The starting design is an 86-residue minibinder directed at a bacterial hydrogenase maturation protease.

Target sequence: MKTLVLGLGNDILADDAVGILAARALKERLGGVADVQETSWHGVALLELFIGYERAILLDAVMTGKHAPGTVIEINPDDLAPIQGASPHFTGLPEMIAMAKELELEFPENFRIFAVEVADPHTIGGEMTPAVRDAIPALCDRVCAALGEPPAKS

Starting design: SLYELVEAIGEEFAGKTLNKAEKRAFAEEKKQEVKAYMRANGIPEYFVDFMARLLEEYAETLSVPFFKFLALVADRFDKVMERRAQ

Co-folded model of the target and the binder:
Amino acid sequence: MKTLVLGLGNDILADDAVGILAARALKERLGGVADVQETSWHGVALLELFIGYERAILLDAVMTGKHAPGTVIEINPDDLAPIQGASPHFTGLPEMIAMAKELELEFPENFRIFAVEVADPHTIGGEMTPAVRDAIPALCDRVCAALGEPPAKS
Amino acid sequence: SLYELVEAIGEEFAGKTLNKAEKRAFAEEKKQEVKAYMRANGIPEYFVDFMARLLEEYAETLSVPFFKFLALVADRFDKVMERRAQ
Repeated sequence: MKTLVLGLGNDILADDAVGILAARALKERLGGVADVQETSWHGVALLELFIGYERAILLDAVMTGKHAPGTVIEINPDDLAPIQGASPHFTGLPEMIAMAKELELEFPENFRIFAVEVADPHTIGGEMTPAVRDAIPALCDRVCAALGEPPAKS
Repeated sequence: SLYELVEAIGEEFAGKTLNKAEKRAFAEEKKQEVKAYMRANGIPEYFVDFMARLLEEYAETLSVPFFKFLALVADRFDKVMERRAQ
């Protein structure tokens, strides 16, 4: 099953690096199982990256205000529109998904989003919040579980 | 057809070596050309806007694979519209 794991974010913006760092941590573990990529692009620009994959997992930081920082959550793609403000990387993403369906593009049938609730996705050059940094192994384990792969290398 | 226009643009791009600023200029020029073509052929504005946004968002990172993708989008739009007209 052709699989993309895509880390979203910006590694110079404190907690906004969490998806990027998780993707980097997964790259060695998932070699041969998934194409692991990272990007600071958003919305419609992401569409090209997904075409031709049967399965995709998106990794991101969110500020929903509903969970303690460091909480790993799964976001249903059908619920993205009301929470677009929770991450700058979700801007235009519901439109991208809707257009892929309308054009009947080879968009992943299995499309999942794992996010970490964050405290500071804004400070340029800032350190990642300890709870958010400490959530990266759990986020990676959730991704591996979703793909039917063993958890982190010992 | 829109597909043929986008394919021709991609071939023109492939024959060039462009820096980032030149890519932005190429993307802007071709965005206007593609928009004008689509409007002249009665293509709905929601799709005109979508195609334009792709060229805007990829303007500095244009590549041969990007234009292949853009051609795919054009081709799928034509096929969907043809099927819906049946």

All structures and outcomes here are computational predictions, and none comes from an assay.

The binder lays helices 3 and 4 against two stretches of the target. One presents the nonpolar V44, A45 and L47 beside acidic E48, and the other presents M99, L103 and L105 beside acidic E102 and E104. Binder F50 spans the two. Binder R53, L54, E57, Y58 and F69 meet the first stretch, while Y46, F47, L72, R76, F77, V80, R83 and R84 meet the second. Each trial mutates the current lead, which is initially this design.

## Trial 1: F47M, R53K, R76I

Binder F47 rests on target M99 and L103, and R53 on target V44. Binder R76 lies against target L103 and L105 and hydrogen-bonds to the E104 backbone. When F47M, R53K and R76I are applied, contact with the target should weaken. The variant has no reliable pose, so contacts cannot explain the loss, although an isoleucine side chain cannot supply arginine's hydrogen bond.

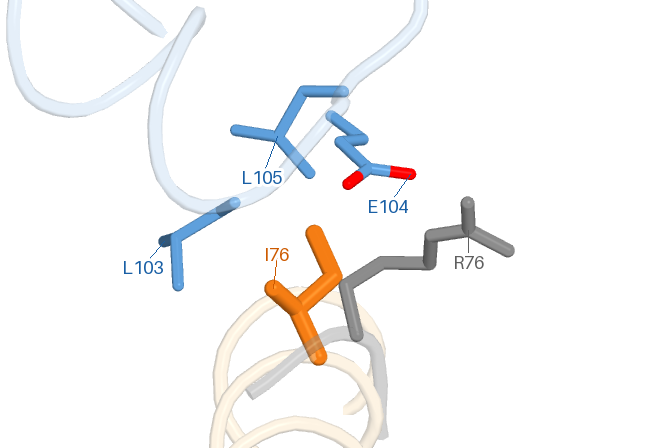
R76I, laid onto the earlier design's pose, with the old side chain gray, the new one orange and target L103, E104 and L105 blue. The close-ups each come from a single predicted structure, whose polar contacts are dashed; the description keeps to bonds found in a majority of the models.

## Trial 2: F50D

Binder F50, on helix 3, sits against target V44, L47 and M99. Swapping in F50D is predicted to give a weaker binder. No dependable pose emerges, but a short, charged side chain is probably a poor match for three nonpolar neighbors.

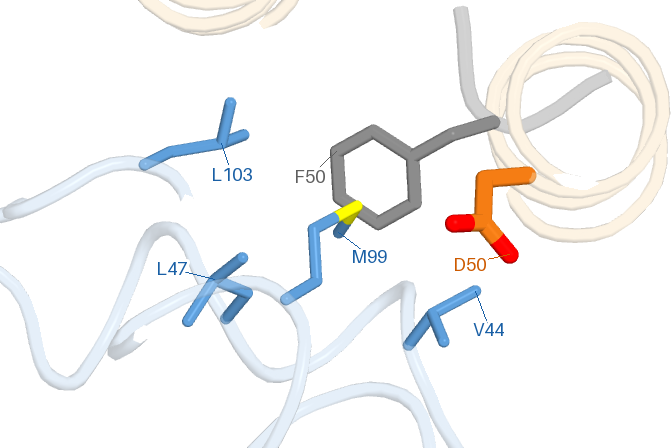
F50D with target V44, L47, M99 and L103.

## Trial 3: R53K, P65H, R84H

Binder R53 touches target V44, P65 grazes target E48, and R84 forms a salt bridge with target E102. With R53K, P65H and R84H in place, the target is predicted to be engaged about as well as by the current lead, which stays.

K53 pairs with target E95 and H65 hydrogen-bonds to target E48, while H84 finds no steady partner and binder E57 loses its bond to the target backbone. Gains and losses may cancel.

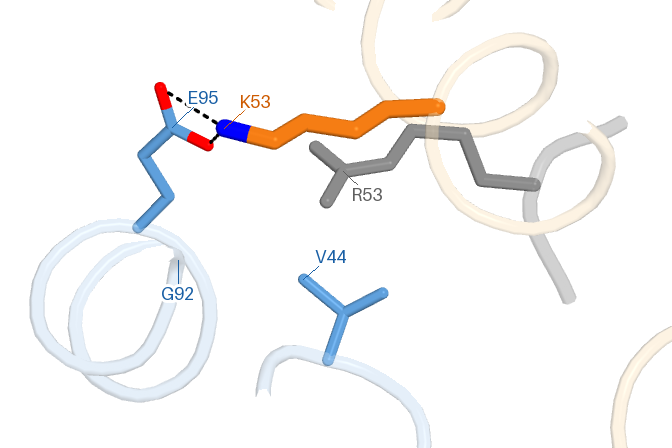
R53K with target V44, G92 and E95.

## Trial 4: F50L

Leucine replaces the binder ring that spans target V44, L47 and M99. F50L leaves the design a weaker binder in the prediction. The variant cannot be placed with confidence, but the result suggests that nonpolar character alone is insufficient here, and that the ring's size or flat shape matters.

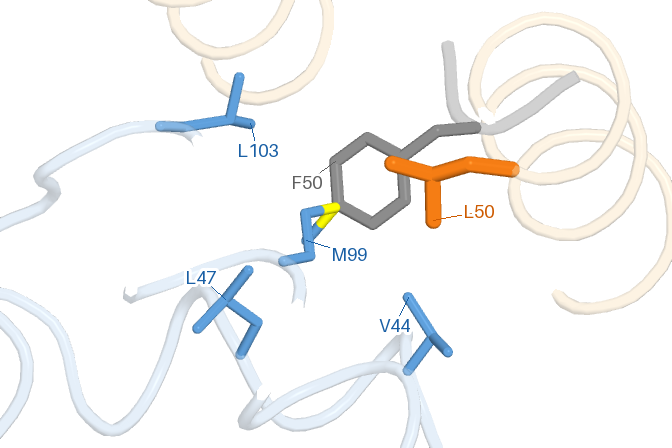
F50L with target V44, L47, M99 and L103.

## Trial 5: E57M, F69Y, R84H

Binder E57 hydrogen-bonds to the backbone of target A45, F69 lies on target L47 and E48, and R84 pairs with target E102. When E57M, F69Y and R84H are applied, predicted binding weakens. There is no trustworthy pose to interpret. Removing polar contacts or adding a hydroxyl near target L47 could each contribute.

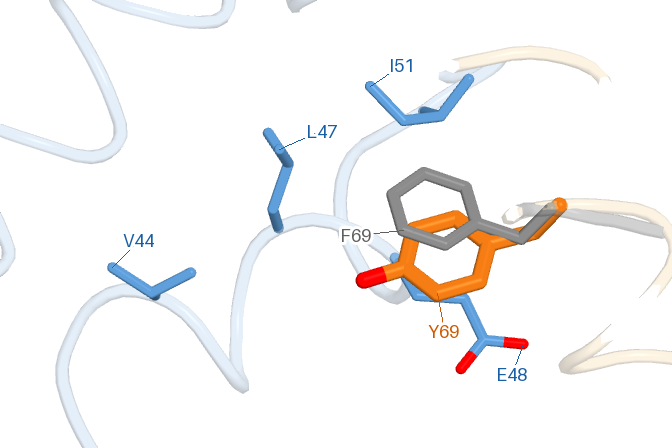
F69Y, laid onto the earlier design's pose, with target V44, L47, E48 and I51.

## Trial 6: F47M

Binder F47, on helix 3, contacts target M99 and L103. Swapping in F47M alone is predicted to give a far stronger binder, and this becomes the current lead.

M47 lies against target M99 and E102. Binder R76 gains a bond to the target L103 backbone and a salt bridge with E104, and binder F77 reaches target M99. A flexible chain in place of a rigid ring may let the neighboring helix settle more favorably.

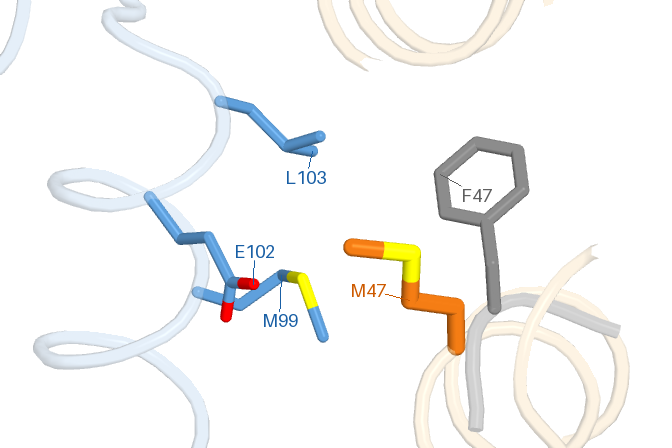
F47M with target M99, E102 and L103.

## Trial 7: M47W

Tryptophan replaces binder M47, which touches target M99 and E102. With M47W in place, modelled engagement is far worse than for the current lead. W47 keeps both partners and even adds a hydrogen bond to target E102, so the contacts do not explain the drop. The site may accommodate bulky rings poorly.

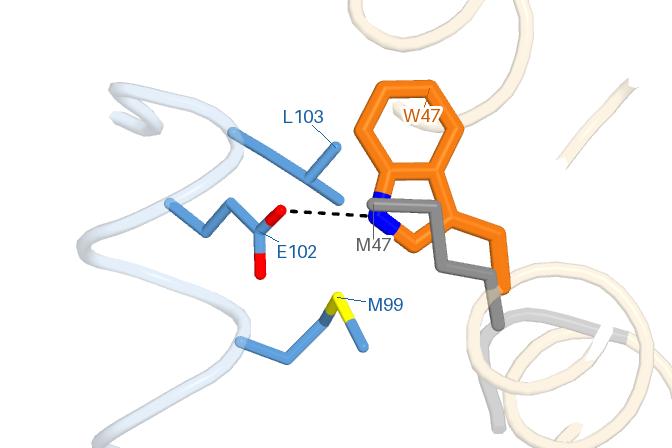
M47W with target M99, E102 and L103.

## Trial 8: R53K

In the current lead, binder R53 rests on target V44 and pairs with target E95. R53K leaves predicted binding about equally good and is not kept. K53 only brushes V44, suggesting that the salt bridge matters little. This variant differs from that of trial 1 only in retaining R76, which points to R76I as the liability there.

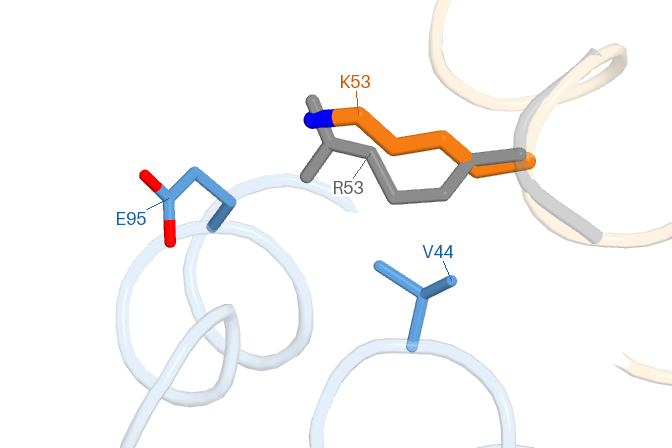
R53K with target V44 and E95.

## Trial 9: Y58R

Binder Y58, on helix 3, touches target A45 and hydrogen-bonds to its backbone and to target E48. When Y58R is applied, binding is expected to strengthen greatly, and the variant becomes the current lead.

R58 lies along target W41 and A45 and forms a salt bridge with E48. Arginine plausibly suits this spot by combining a long packing surface with a complementary charge. Binder F50, F69 and L72 also pick up target M96, I51 and L105, respectively.

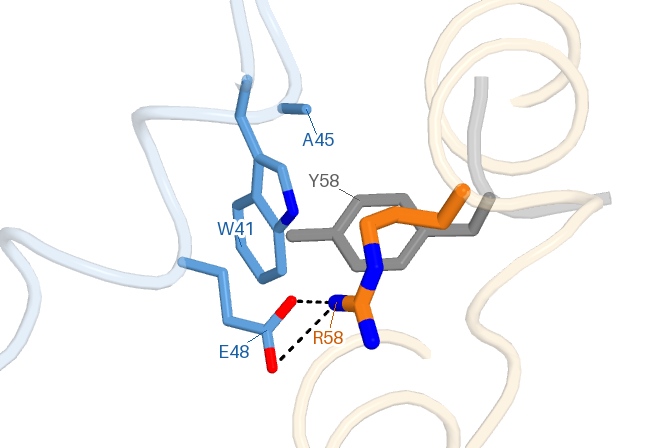
Y58R with target W41, A45 and E48.

## Trial 10: E57Q, R58L, R76K

Binder E57 bonds to the target A45 backbone, while R58 and R76 pair with target E48 and E104. Swapping in E57Q, R58L and R76K is predicted to give a weaker binder.

Q57 preserves its bond, and L58 and K76 preserve the packing. Both salt bridges disappear, as does the bond from binder position 76 to the target L103 backbone. These polar losses are the likely cost, though their shares are unresolved.

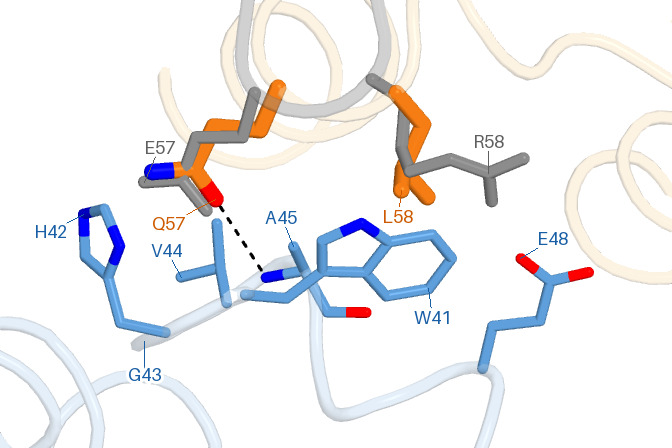
E57Q and R58L with target W41, V44, A45 and E48.

## Trial 11: Y46V, F77E, R84Q

Binder Y46 touches target M99 and hydrogen-bonds to E102, F77 covers target M99 and L103, and R84 pairs with target E102. With Y46V, F77E and R84Q in place, the target is predicted to be engaged less well than by the current lead.

V46 and E77 hardly reach the target, and Q84 makes no lasting contact. Thinner nonpolar cover and the lost links to target E102 may both contribute.

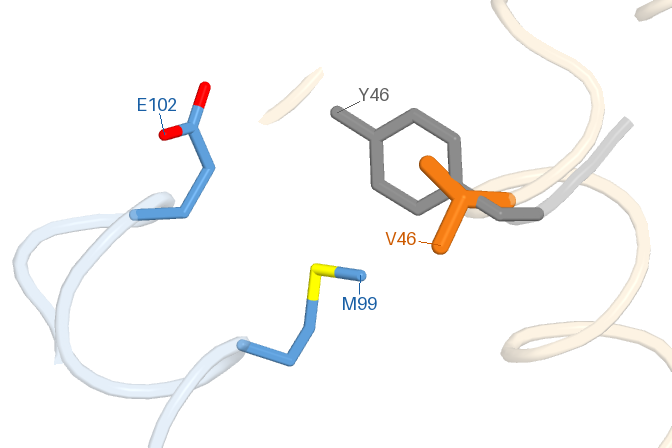
Y46V with target M99 and E102.

## Trial 12: R53K

Binder R53 still rests on target V44, now in a lead carrying R58. R53K leaves the design about as good a binder in the prediction, and the lead is unchanged. K53 touches V44 and this time gains a salt bridge with target E95, again suggesting that this pairing counts for little.

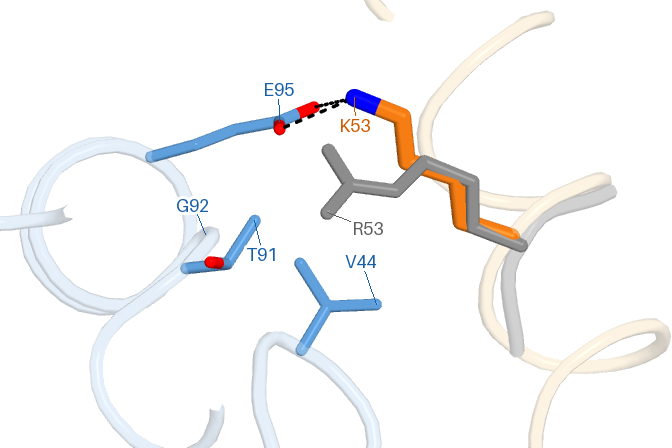
R53K with target V44, T91, G92 and E95.

## Trial 13: L54Y

Binder L54, on helix 3, contacts target V44. When L54Y is applied, predicted binding persists roughly unchanged, and the mutation is not carried forward.

Y54 adds packing against target A45 and hydrogen bonds to target E48. Losses elsewhere may offset these, including the salt bridge from binder R76 to target E104.

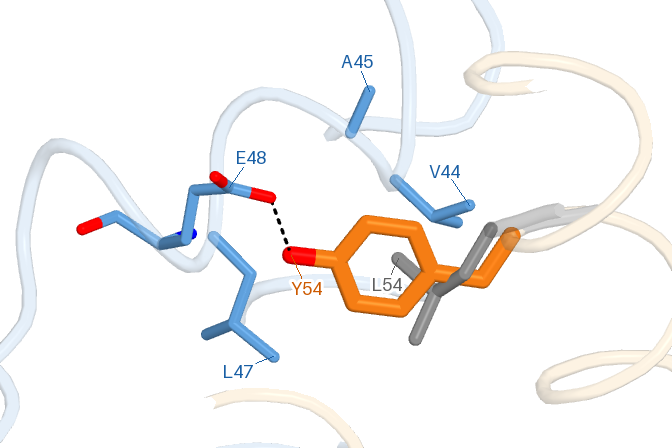
L54Y with target V44, A45, L47 and E48.

## Trial 14: Y46E, F50I, F77E

Binder Y46, F50 and F77 all meet target M99, with F50 also reaching target V44, L47 and M96. Swapping in Y46E, F50I and F77E is predicted to give a far weaker binder.

E46 has no stable contact, I50 retains only target M99, and E77 just skims target L103. Removing three rings while adding two acids near an acidic surface probably harms both packing and charge complementarity.

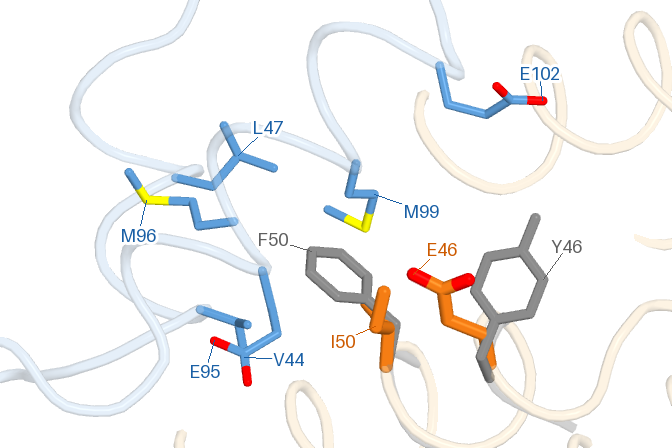
F50I and Y46E with target V44, L47, E95, M96, M99 and E102.

## Trial 15: F77R

Binder F77, on helix 4, lies over target M99 and L103. With F77R in place, computed engagement is worse than for the current lead. R77 keeps L103 but loses M99, and a charged group is probably costly beside these nonpolar target residues.

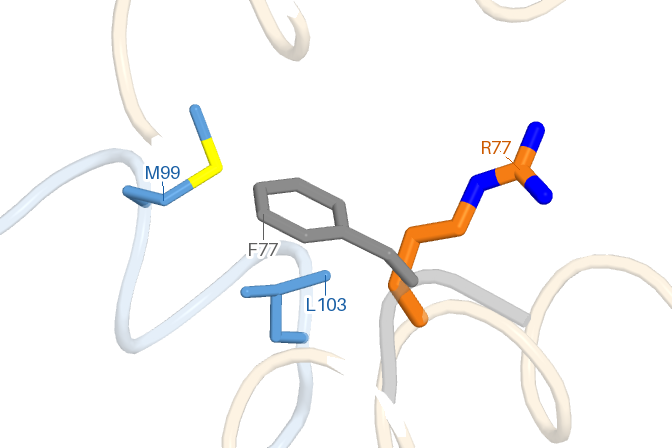
F77R with target M99 and L103.

## Trial 16: Y46F

Binder Y46 sits against target M99 and E102 and hydrogen-bonds to the latter. Y46F leaves the design a far weaker binder in the prediction. F46 touches only M99, and binder F50 loses target M96. Since the mutation removes just the hydroxyl, its bond to the target carboxylate is probably a major anchor.

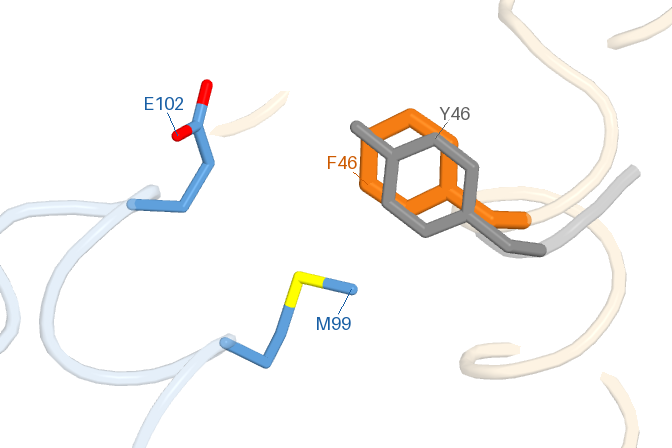
Y46F with target M99 and E102.

## Trial 17: R58L

Binder R58 contacts target W41 and A45 and pairs with E48. When R58L is applied alone, binding is expected to weaken. L58 keeps both packing partners but cannot form the salt bridge, which suggests that arginine's charge contributes beyond its packing.

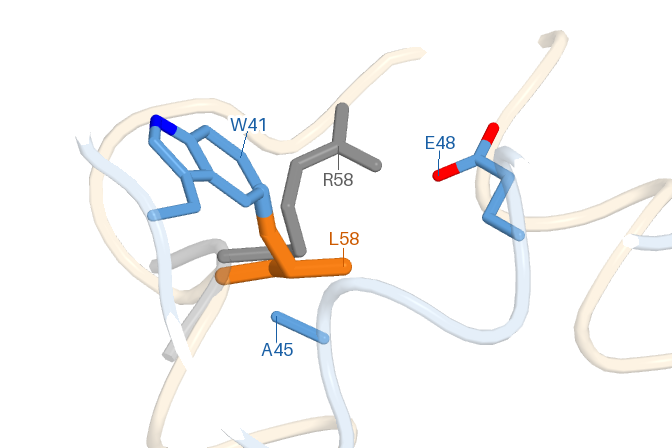
R58L with target W41, A45 and E48.

## Trial 18: Y46H, R53F, L54Y

Binder Y46 meets target M99 and E102, while R53 and L54 both touch target V44. Swapping in Y46H, R53F and L54Y is predicted to give a weaker binder.

H46 still bonds to target E102 but loses M99, F53 stays on target V44, and Y54 bonds to target E48. As L54Y alone is about neutral, suspicion falls on the smaller ring at 46, although R53F or the combination could be responsible.

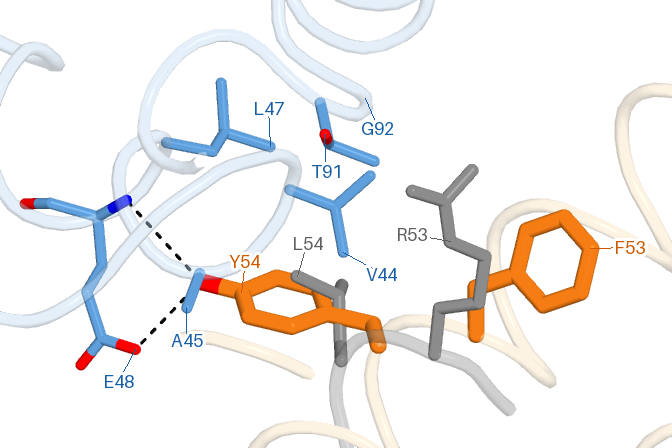
L54Y and R53F with target V44, A45, L47, E48, T91 and G92.

## Trial 19: P65R, F66Y, F77I

On binder helix 4, P65 and F66 only graze target E48, while F77 covers target M99 and L103. With P65R, F66Y and F77I in place, the target is predicted to be engaged better than by the current lead, and all three are kept.

R65 forms a salt bridge with target E48, Y66 rests against that same residue, and I77 keeps a nonpolar contact with target L103. Fuller engagement of E48 is a plausible reason, but no mutation is tested alone.

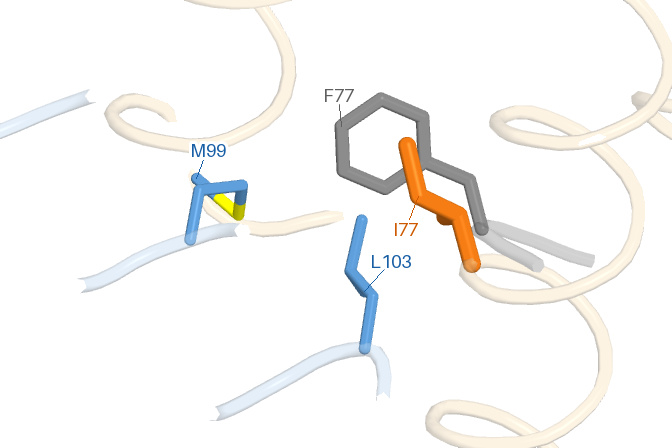
F77I with target M99 and L103.

## The final design

The trial 19 variant is the best overall. It carries F47M, Y58R, P65R, F66Y and F77I, has a confidently modelled interface, and is predicted to bind far better than the starting design.

Final sequence: SLYELVEAIGEEFAGKTLNKAEKRAFAEEKKQEVKAYMRANGIPEYMVDFMARLLEERAETLSVRYFKFLALVADRIDKVMERRAQ

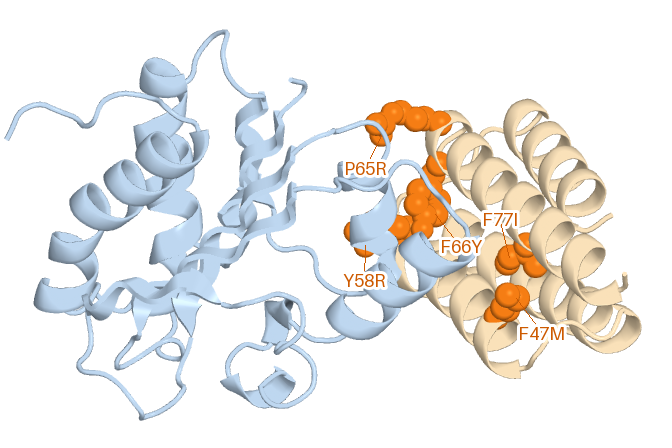
The final complex, with the target pale blue, the binder pale orange and side chains that differ from the start as orange spheres.

## What this target wants

The predictions favor nonpolar cover over target V44, L47, M99 and L103, bordered by partners for the target's glutamates. On binder helix 3, that means phenylalanine at 50 to span both stretches, flexible methionine at 47, and tyrosine at 46 to touch target M99 while bonding to E102.

Arginine is favored at binder position 58, beside target W41 and E48, although in the final design the E48 salt bridge comes from binder R65. On helix 4, the predictions also favor arginine at 76 to bond to the target backbone, and a nonpolar residue at 77. Binder positions 53 and 54 are more forgiving, accepting lysine and tyrosine, respectively, without predicted gain.

The changes to avoid in the binder, on these predictions, are aromatic rings at 47, smaller or charged residues at 50, loss of the hydroxyl at 46, leucine at 58, isoleucine at 76 and a charge at 77.